The target is a NUDIX domain-containing protein from the Asgard archaea: MKSRRANSLSEEVGQFTFCVAAILENTKGEILLIKRAPDNPPENVWDVVGGAVEQFEDPFEGLKREVEEETGITDFEIVKALDDFHWYQEEPKWDMIGLTFWCKTNTREVILSDEHVKFKWLKPKDALKISNHQIVTSNLKQYIKEKNRLE

The starting design is a 70-residue minibinder: MSEEELSERLKRLQDIVRRFQRGGPDDDAVEAGLAVLRRYFDPDEIELIDRVLRRMARVVERARRRRRRR

Modelled complex:
């Protein structure tokens, strides 16, 4: 009932999906990971917040929407682009190309959608220990590197 | 950076991405896009965006070659 727009991203020339994601940092210097639900593959992945930019929205609008939908967080700022990523999804076959942004929020309250089952605020090194997806691990390493560079 | 400044920067990136999705870019389009974006993003960010735009261009280029061989 809620999917009227997704199909318009279809089979055009250059079949790629543009995505945005966030390394979301709270005031204690912890970052947010959310665990995918069993029916939201790849299952059991500790993920960063993000998703596809939709038709008629810019990437900032897309990032705000995804953060709010997945976590309930509406008040955050984007610091800078942090990492690029490429993810191939087999079913449906999509080339997903995107940017991960370093973001800061003043809240720790999280209300998950049914796409995720758990969340954790973690110090960066602890987040790295539980990360089990190549793109997320890369995002975390870039975050740690950039944070150290600015300190 | 204010939300308005950041939104403007990302709108310029989106304009380039939409052209790639609609019109099939090439290396010249990538360079033109980067030239515009250099005024809005720092060098580290431009390196990331460069990789993103070039990957998009490669996807479109492969589709063009397949059509011409048909």
């Amino acid at each position: 009932m809620k999917s009227r727009r997704a199909n318009s991203l279809s089979e055009e020339v250059g079949q790629f999906t543009f995505c945005v994601a966030a390394i979301l940092e709270n005031t204690k210097g912890e970052i947010l990971l959310i665990k995918r639900a069993p029916d939201n593959p790849p299952e059991n992945v500790w993920d960063v917040v993000g998703g596809a930019v939709e038709q008629f929205e810019d990437p900032f609008e897309g990032l705000k929407r995804e953060v709010e939908e997945e976590t309930g967080i509406t008040d955050f700022e984007i610091v800078k682009a942090l990492d690029d990523f490429h993810w191939y999804q087999e079913e449906p076959k999509w080339d997903m190309i995107g940017l991960t942004f370093w973001c800061k929020t003043n809240t720790r309250e999280v209300i998950l959608s049914d796409e995720h089952v758990k969340f954790k605020w973690l110090k960066p090194k602890d987040a790295l220990k539980i990360s089990n997806h190549q793109i997320v691990t890369s995002n975390l390493k870039q975050y740690i590197k950039e944070k150290n560079r600015l300190e | 950076m204010s939300e308005e400044e950041l939104s403007e920067r990302l709108k310029r990136l989106q304009d380039i991405v939409r052209r790639f999705q609609r019109g099939g870019p090439d290396d010249d389009a990538v360079e033109a896009g980067l030239a515009v974006l250099r005024r809005y993003f720092d060098p580290d960010e431009i390196e990331l965006i460069d990789r993103v735009l070039r990957r998009m261009a490669r996807v479109v280029e492969r589709a063009r070659r397949r059509r011409r061989r048909r």

The site is a stretch of the target's strands with a neighboring helix. Binder helix 1 lies against target F16, F18, F101 and the segment from E57 to F60. Binder helix 3 runs along target K80 to H86 and covers I97 and L99. Every structure and binding outcome here is a computed prediction, and nothing has been measured. Each mutant is made from, and compared with, the running best, initially the starting design.

Q: Is predicted binding preserved, improved, or reduced following E3K and L48N?

A: Greatly reduced. Binder E3 rests on target F60, and binder L48 on target A81, L82 and D83. The mutant reverses one charge and swaps a greasy side chain for a short polar one. It has no reliable pose, and either change could be responsible.

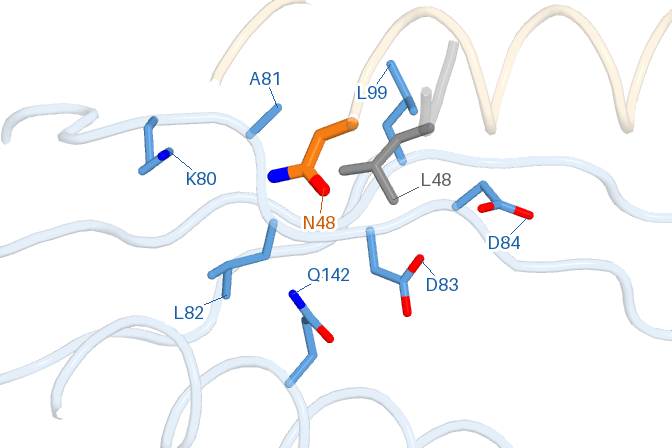
L48N near target A81, L82 and D83, with the old side chain gray, the new one orange and target residues blue. Only one of the repeated predictions is pictured each time, with dashes for its possible hydrogen bonds; a bond that most other predictions lack is treated as absent in the text.

Q: Would E45D with R55H be a step backward in predicted binding?

A: Yes, a long one. Binder E45 lies against target K80 and hydrogen-bonds to the backbone of A81, while binder R55 reaches target H86 and I97. Both replacements are shorter and may fall short of these partners, though the mutant's placement is too uncertain to tell.

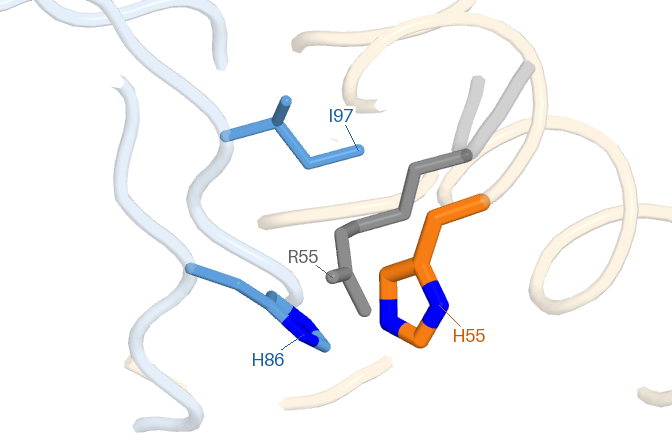
R55H overlaid on the earlier pose, near target H86 and I97.

Q: Do S7K, L10E, L48H and R55D help or hurt predicted binding?

A: They hurt, and no clear complex emerges. Binder L10 sits against target F60 and F101, where burying a glutamate is probably costly. The changes at binder 48 and 55 also alter established contacts, whereas S7 only grazes the target.

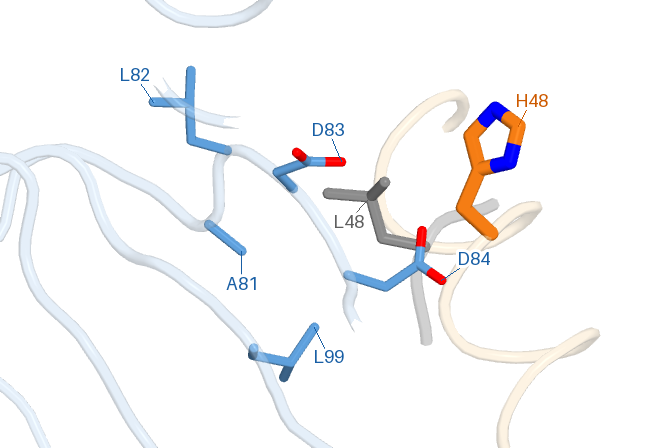
L48H overlaid on the earlier pose, near target L82, D83 and D84.

Q: Is modelled binding preserved, improved, or reduced following L10K, L13A, D44T and E45L?

A: Reduced, with the binding mode unresolved. A charge again replaces the leucine facing target F60 and F101. The binder also gives up the acid that pairs with target R149 (D44) and the one that hydrogen-bonds to target A81 (E45), so several explanations compete.

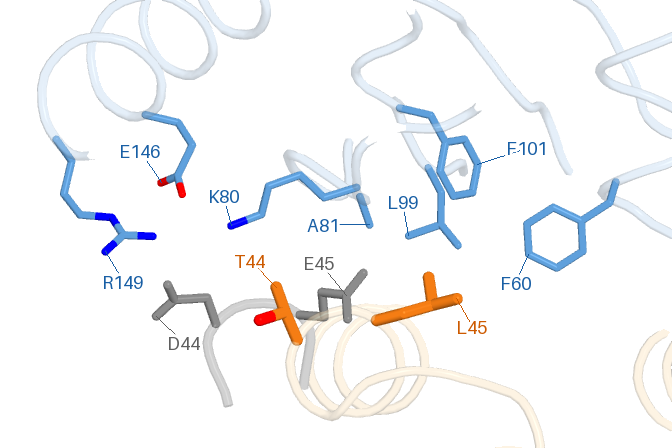
E45L and D44T near target K80, A81, E146 and R149.

Q: Would E45S with M56F be a predicted step backward?

A: Yes, binding is expected to worsen. Serine may be too short to reach target A81, and a rigid ring may fit poorly where the binder's flexible M56 meets target F16, F18 and I97. Without a dependable pose, both remain guesses.

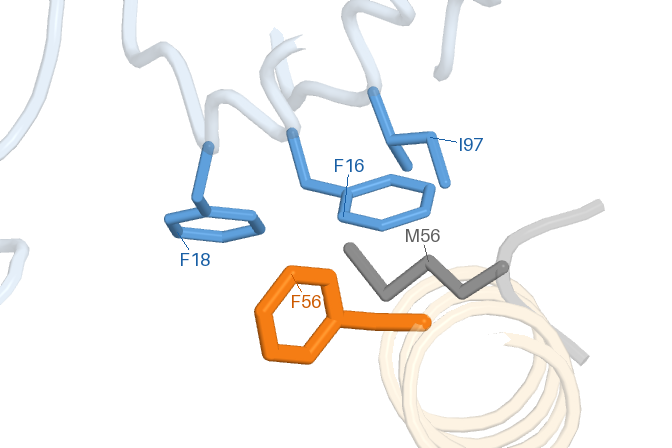
M56F near target F16, F18 and I97.

Q: Do E3R and L6R help or hurt predicted binding?

A: Neither. Binder position 3 leaves target F60, and position 6 trades its contacts with target F60 and I78 for a salt bridge to E77. Binder V60 also picks up target F16. Gains and losses seem to cancel, and the starting design stays the running best.

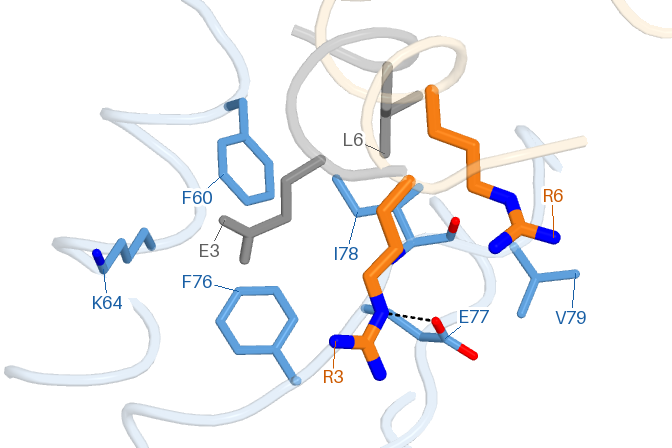
L6R and E3R near target F60, E77 and I78.

Q: Is predicted binding preserved, improved, or reduced following E45Q and L48M?

A: Reduced. Both changes look mild, yet the binder no longer settles convincingly on the target. Glutamine removes the negative charge beside target K80, and methionine reshapes the contact with target A81 to D83. Their effects cannot be separated.

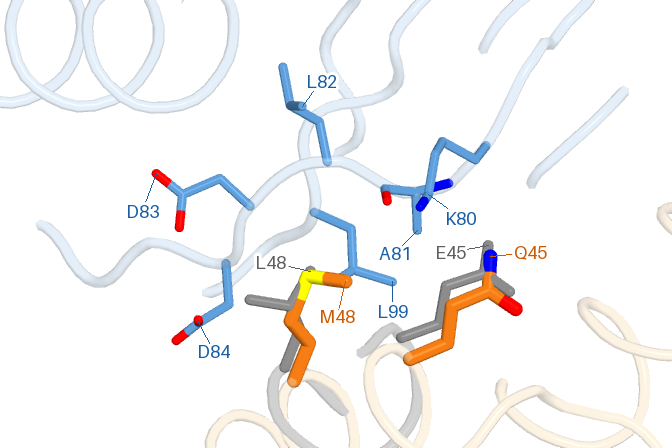
L48M and E45Q near target K80, A81, L82 and D83.

Q: Would K11M with R51Q set predicted binding back?

A: Yes, it worsens. Binder K11 lies against target D58, and binder R51 forms a salt bridge with target D84. The mutant's pose is uncertain, but removing positive charges from beside these acids plausibly explains the decline.

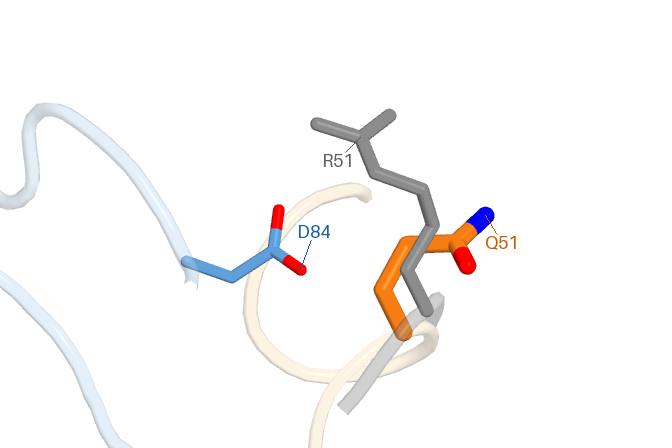
R51Q near target D84.

Q: Do L6Y and E45Q help or hurt in the model?

A: They hurt, leaving no trustworthy pose. Tyrosine brings a bulkier side chain to the spot where binder L6 meets target F60 and I78. The neutral glutamine beside target K80 is also a suspect, though it again has company.

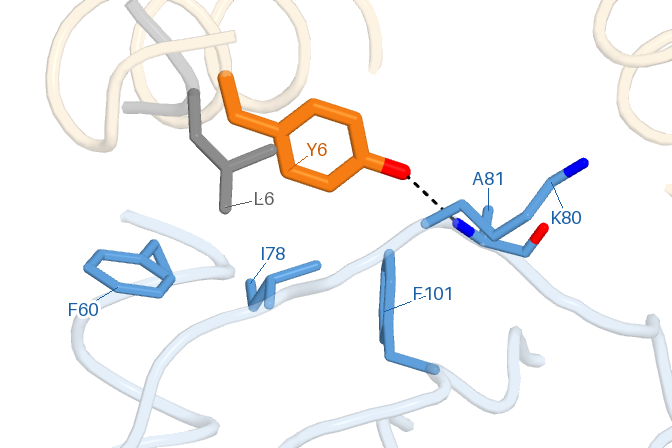
L6Y near target F60, I78 and F101.

Q: Is predicted binding preserved, improved, or reduced following R9A?

A: Greatly improved, and this mutant becomes the running best. Neither arginine nor alanine at binder position 9 holds a steady contact with the target. Elsewhere, binder L10 gains target P59, V17 gains target F16, and V59 shifts from target G14 to D95. Alanine may steady helix 1 or help it seat, but the contacts do not directly explain so large a gain.

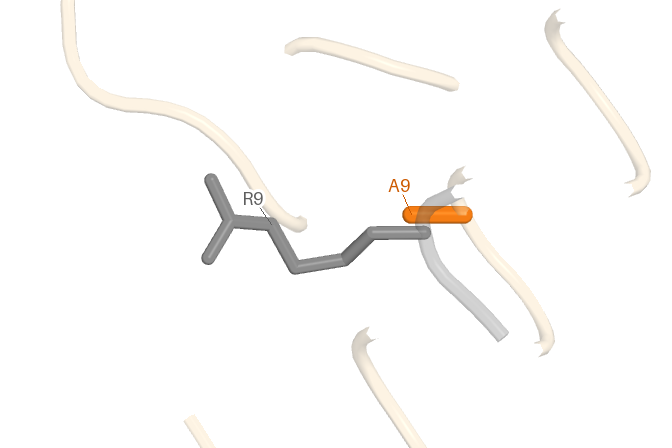
R9A, with no target residue close enough to be drawn.

Q: Would S7R with L48H be a step backward in modelled binding?

A: No, a step forward, and both changes are carried on. Where serine only brushed the target, binder R7 lies on F60 and forms a salt bridge with E61. Binder H48 gives up the leucine's contact with target A81 but keeps L82 to D84, adding hydrogen bonds to D84 and the backbone of L82. Binder I49 also gains target L99, and R55 gains target F85.

Both new side chains appear to suit these acidic surroundings, though neither is tested alone. The earlier loss in a mutant containing L48H may therefore have come from its other changes.

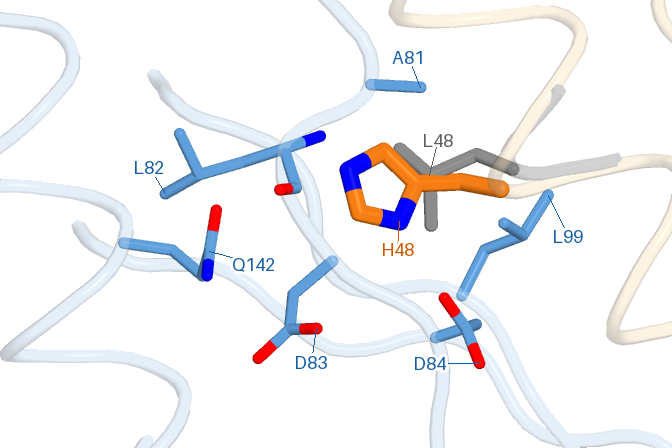
L48H near target L82, D83 and D84.

Q: Do L6P, L10F, I49L and R51F help or hurt predicted binding?

A: They hurt badly, and the binder cannot be placed with confidence. Proline may disrupt helix 1 beside target F60, and phenylalanine at 10 may crowd target P59, F60 and F101. R51F removes the charge that pairs with target D84, while I49L alters the side chain touching target L99.

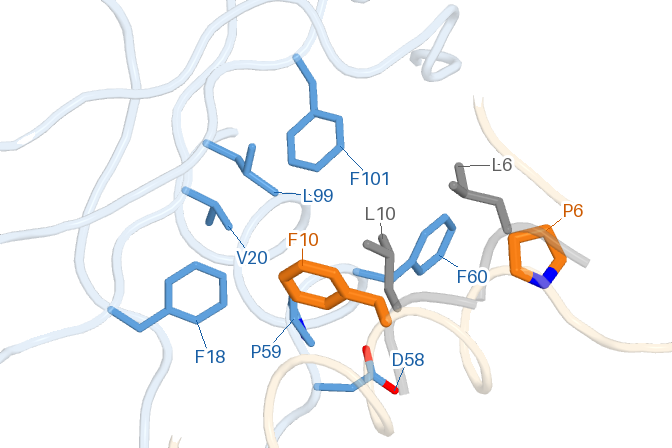
L10F and L6P overlaid on the earlier pose, near target P59, F60 and F101.

Q: Is computed binding preserved, improved, or reduced following R7A, L10M, Q21D and R55A?

A: Sharply reduced, with no reliable pose. The binder loses the arginines that pair with target E61 and D84, changes its leucine against target F60, and puts an acid beside target F16. No single change can be blamed.

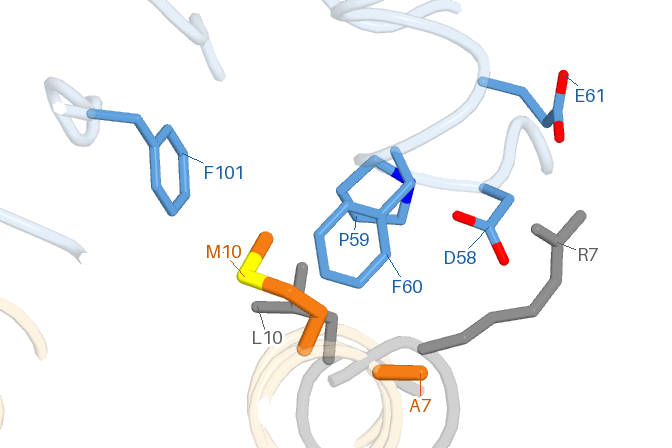
L10M and R7A near target P59, F60, E61 and F101.

Q: Would E3D, V17L, R55T and M56A together be a predicted step backward?

A: No, a step forward, and all four enter the running best. Binder D3 still touches target F60, and L17 still meets target F16 and F18. T55 keeps target H86 and I97 but loses F85 and the salt bridge to D84, while A56 retains only F16. Binder Q14 and Q21 gain hydrogen bonds to the backbone of target E57 and F16, respectively, and R7 gains target D58. Binder F20 leaves target F16.

Perhaps a larger residue at 17 and smaller ones at 55 and 56 fit this aromatic patch better, but the credit belongs to the group.

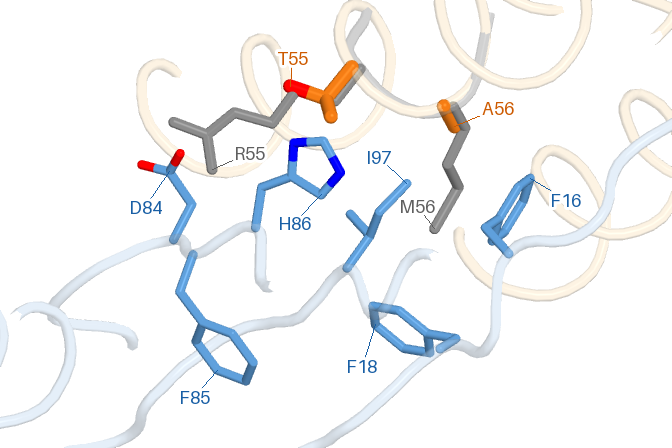
R55T and M56A near target F16, F18, H86 and I97.

Q: Does L17V help or hurt predicted binding?

A: It hurts badly. Valine still touches target F16 and F18, but binder R7 now approaches the like charge of target K64, and binder R18 moves its backbone hydrogen bond from target Q55 to E54. This lone reversal shows that leucine matters in the present design. Valine served earlier alongside M56, so the longer leucine may fill space that A56 leaves open.

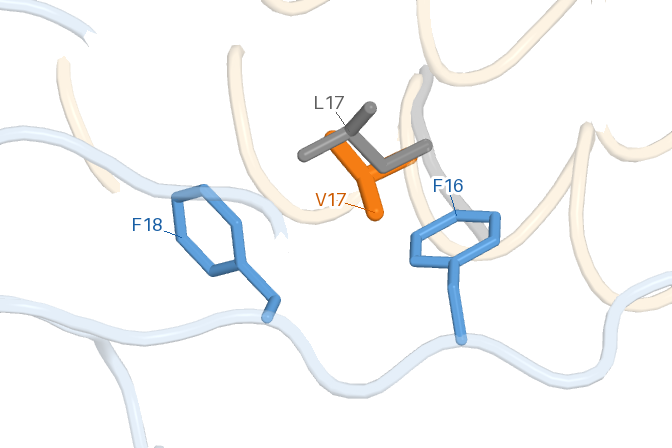
L17V near target F16 and F18.

Q: Is predicted binding preserved, improved, or reduced following E45Q and V59L?

A: Reduced. Binder Q45 keeps the glutamate's contacts with target K80 and A81, and L59 adds target H86 to F16 and D95. However, binder D44 loses its salt bridge to target R149, and V52 leaves target I97. Keeping a contact while dropping the charge beside K80 may not be enough.

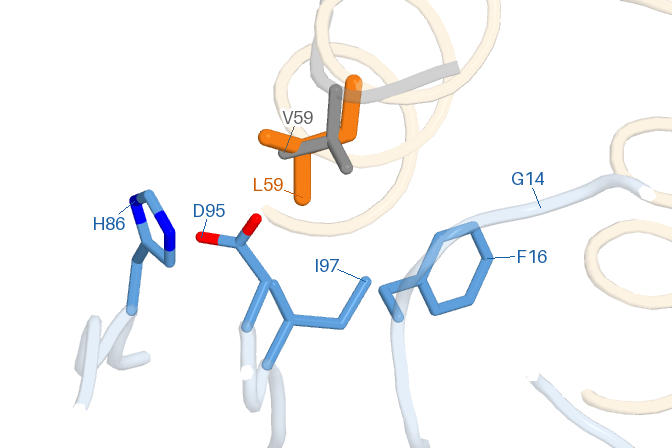
V59L near target F16, H86 and D95.

Q: Would S2T with V59L be a step backward in predicted binding?

A: No, more like standing still, and neither change is kept. Binder position 2 has no lasting target contact with either side chain, and L59 again adds target H86. Binder L13 gains target F18 while T55 loses target I97. Since V59L seems tolerated here, E45Q is the likelier cause of the previous mutant's decline.

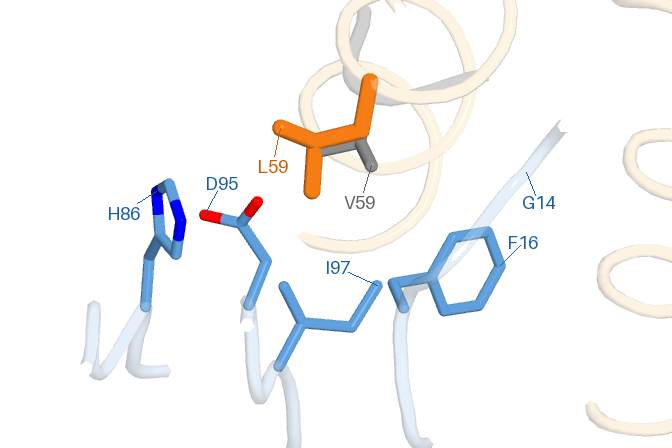
V59L near target F16, H86, D95 and I97.

Q: Do K11N, F20I, Q21K and E45R help or hurt modelled binding?

A: They hurt severely, and no convincing complex forms. E45R puts a positive charge beside target K80, K11N removes one beside target D58, and Q21K replaces the amide that hydrogen-bonds to the backbone of target F16. Any of these could contribute. Binder F20 has no steady contact to lose.

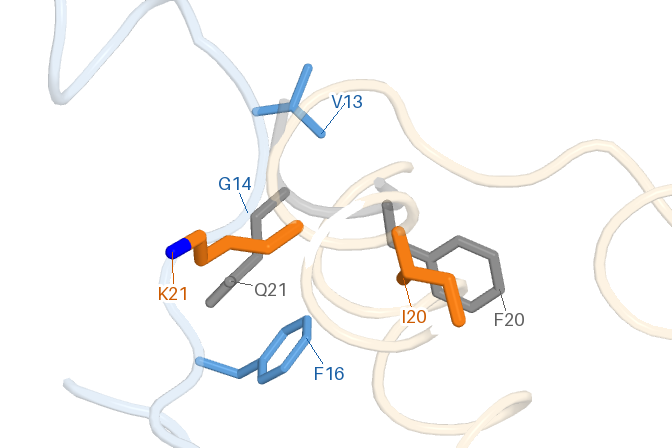
Q21K and F20I overlaid on the earlier pose, near target V13, G14 and F16.

Q: Is predicted binding preserved, improved, or reduced following L17Y and A56V?

A: Greatly reduced. Binder L17 and A56 both touch target F16, and L17 also meets F18. Enlarging both may overfill this patch, although the pose is too doubtful to confirm a clash.

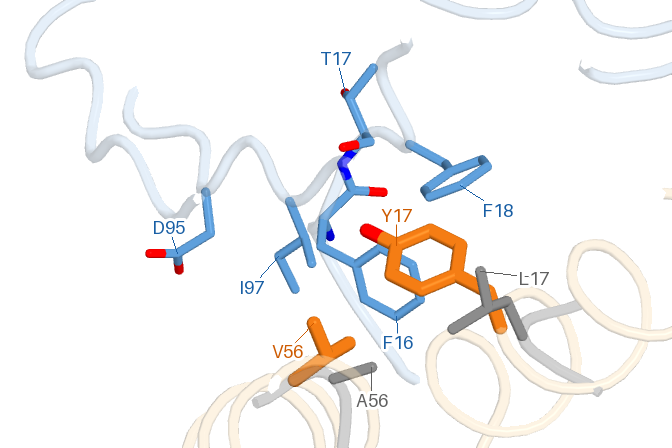
L17Y and A56V overlaid on the earlier pose, near target F16, F18 and I97.

The best design overall carries E3D, S7R, R9A, V17L, L48H, R55T and M56A. It has a confidently modelled interface and is predicted to bind far better than the start.

Its sequence is: MSDEELREALKRLQDILRRFQRGGPDDDAVEAGLAVLRRYFDPDEIEHIDRVLRTAARVVERARRRRRRR

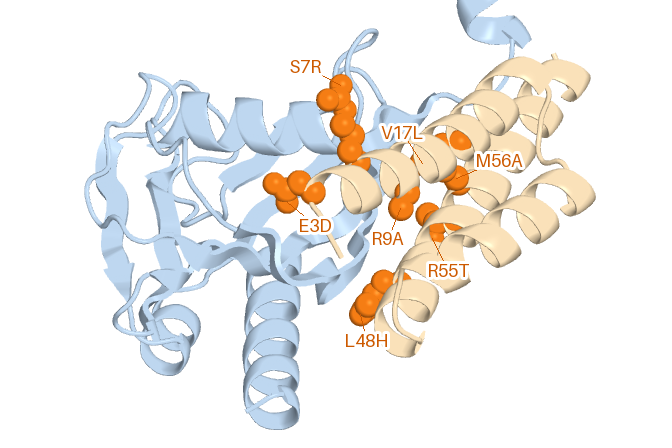
The final complex, with the target pale blue, the binder pale orange and the side chains that differ from the start as orange spheres.

Q: What does this target want from a binder?

A: The predictions favor closely fitted nonpolar side chains over the target's aromatic patches. Binder L10 covers target P59, F60 and F101, and binder L17, paired with a small A56, covers target F16 and F18. Binder I49, V52 and T55 continue the packing across target L99, I97 and H86. Away from the interface, alanine is strongly favored over arginine at binder position 9.

Around this core, they favor matched charges: binder R7 by target D58 and E61, R51 by target D84, and D42 and E45 by target K80. Binder Q14, Q21 and H48 supply hydrogen bonds to the target's backbone. Binder positions 3, 6 and 59 appear to have some latitude.

The clearest thing to avoid is shrinking binder L17 to valine when position 56 is alanine. The predictions also disfavor enlarging 17 and 56 together, replacing L10 and replacing E45, although each of those lessons rests on mutants with several changes.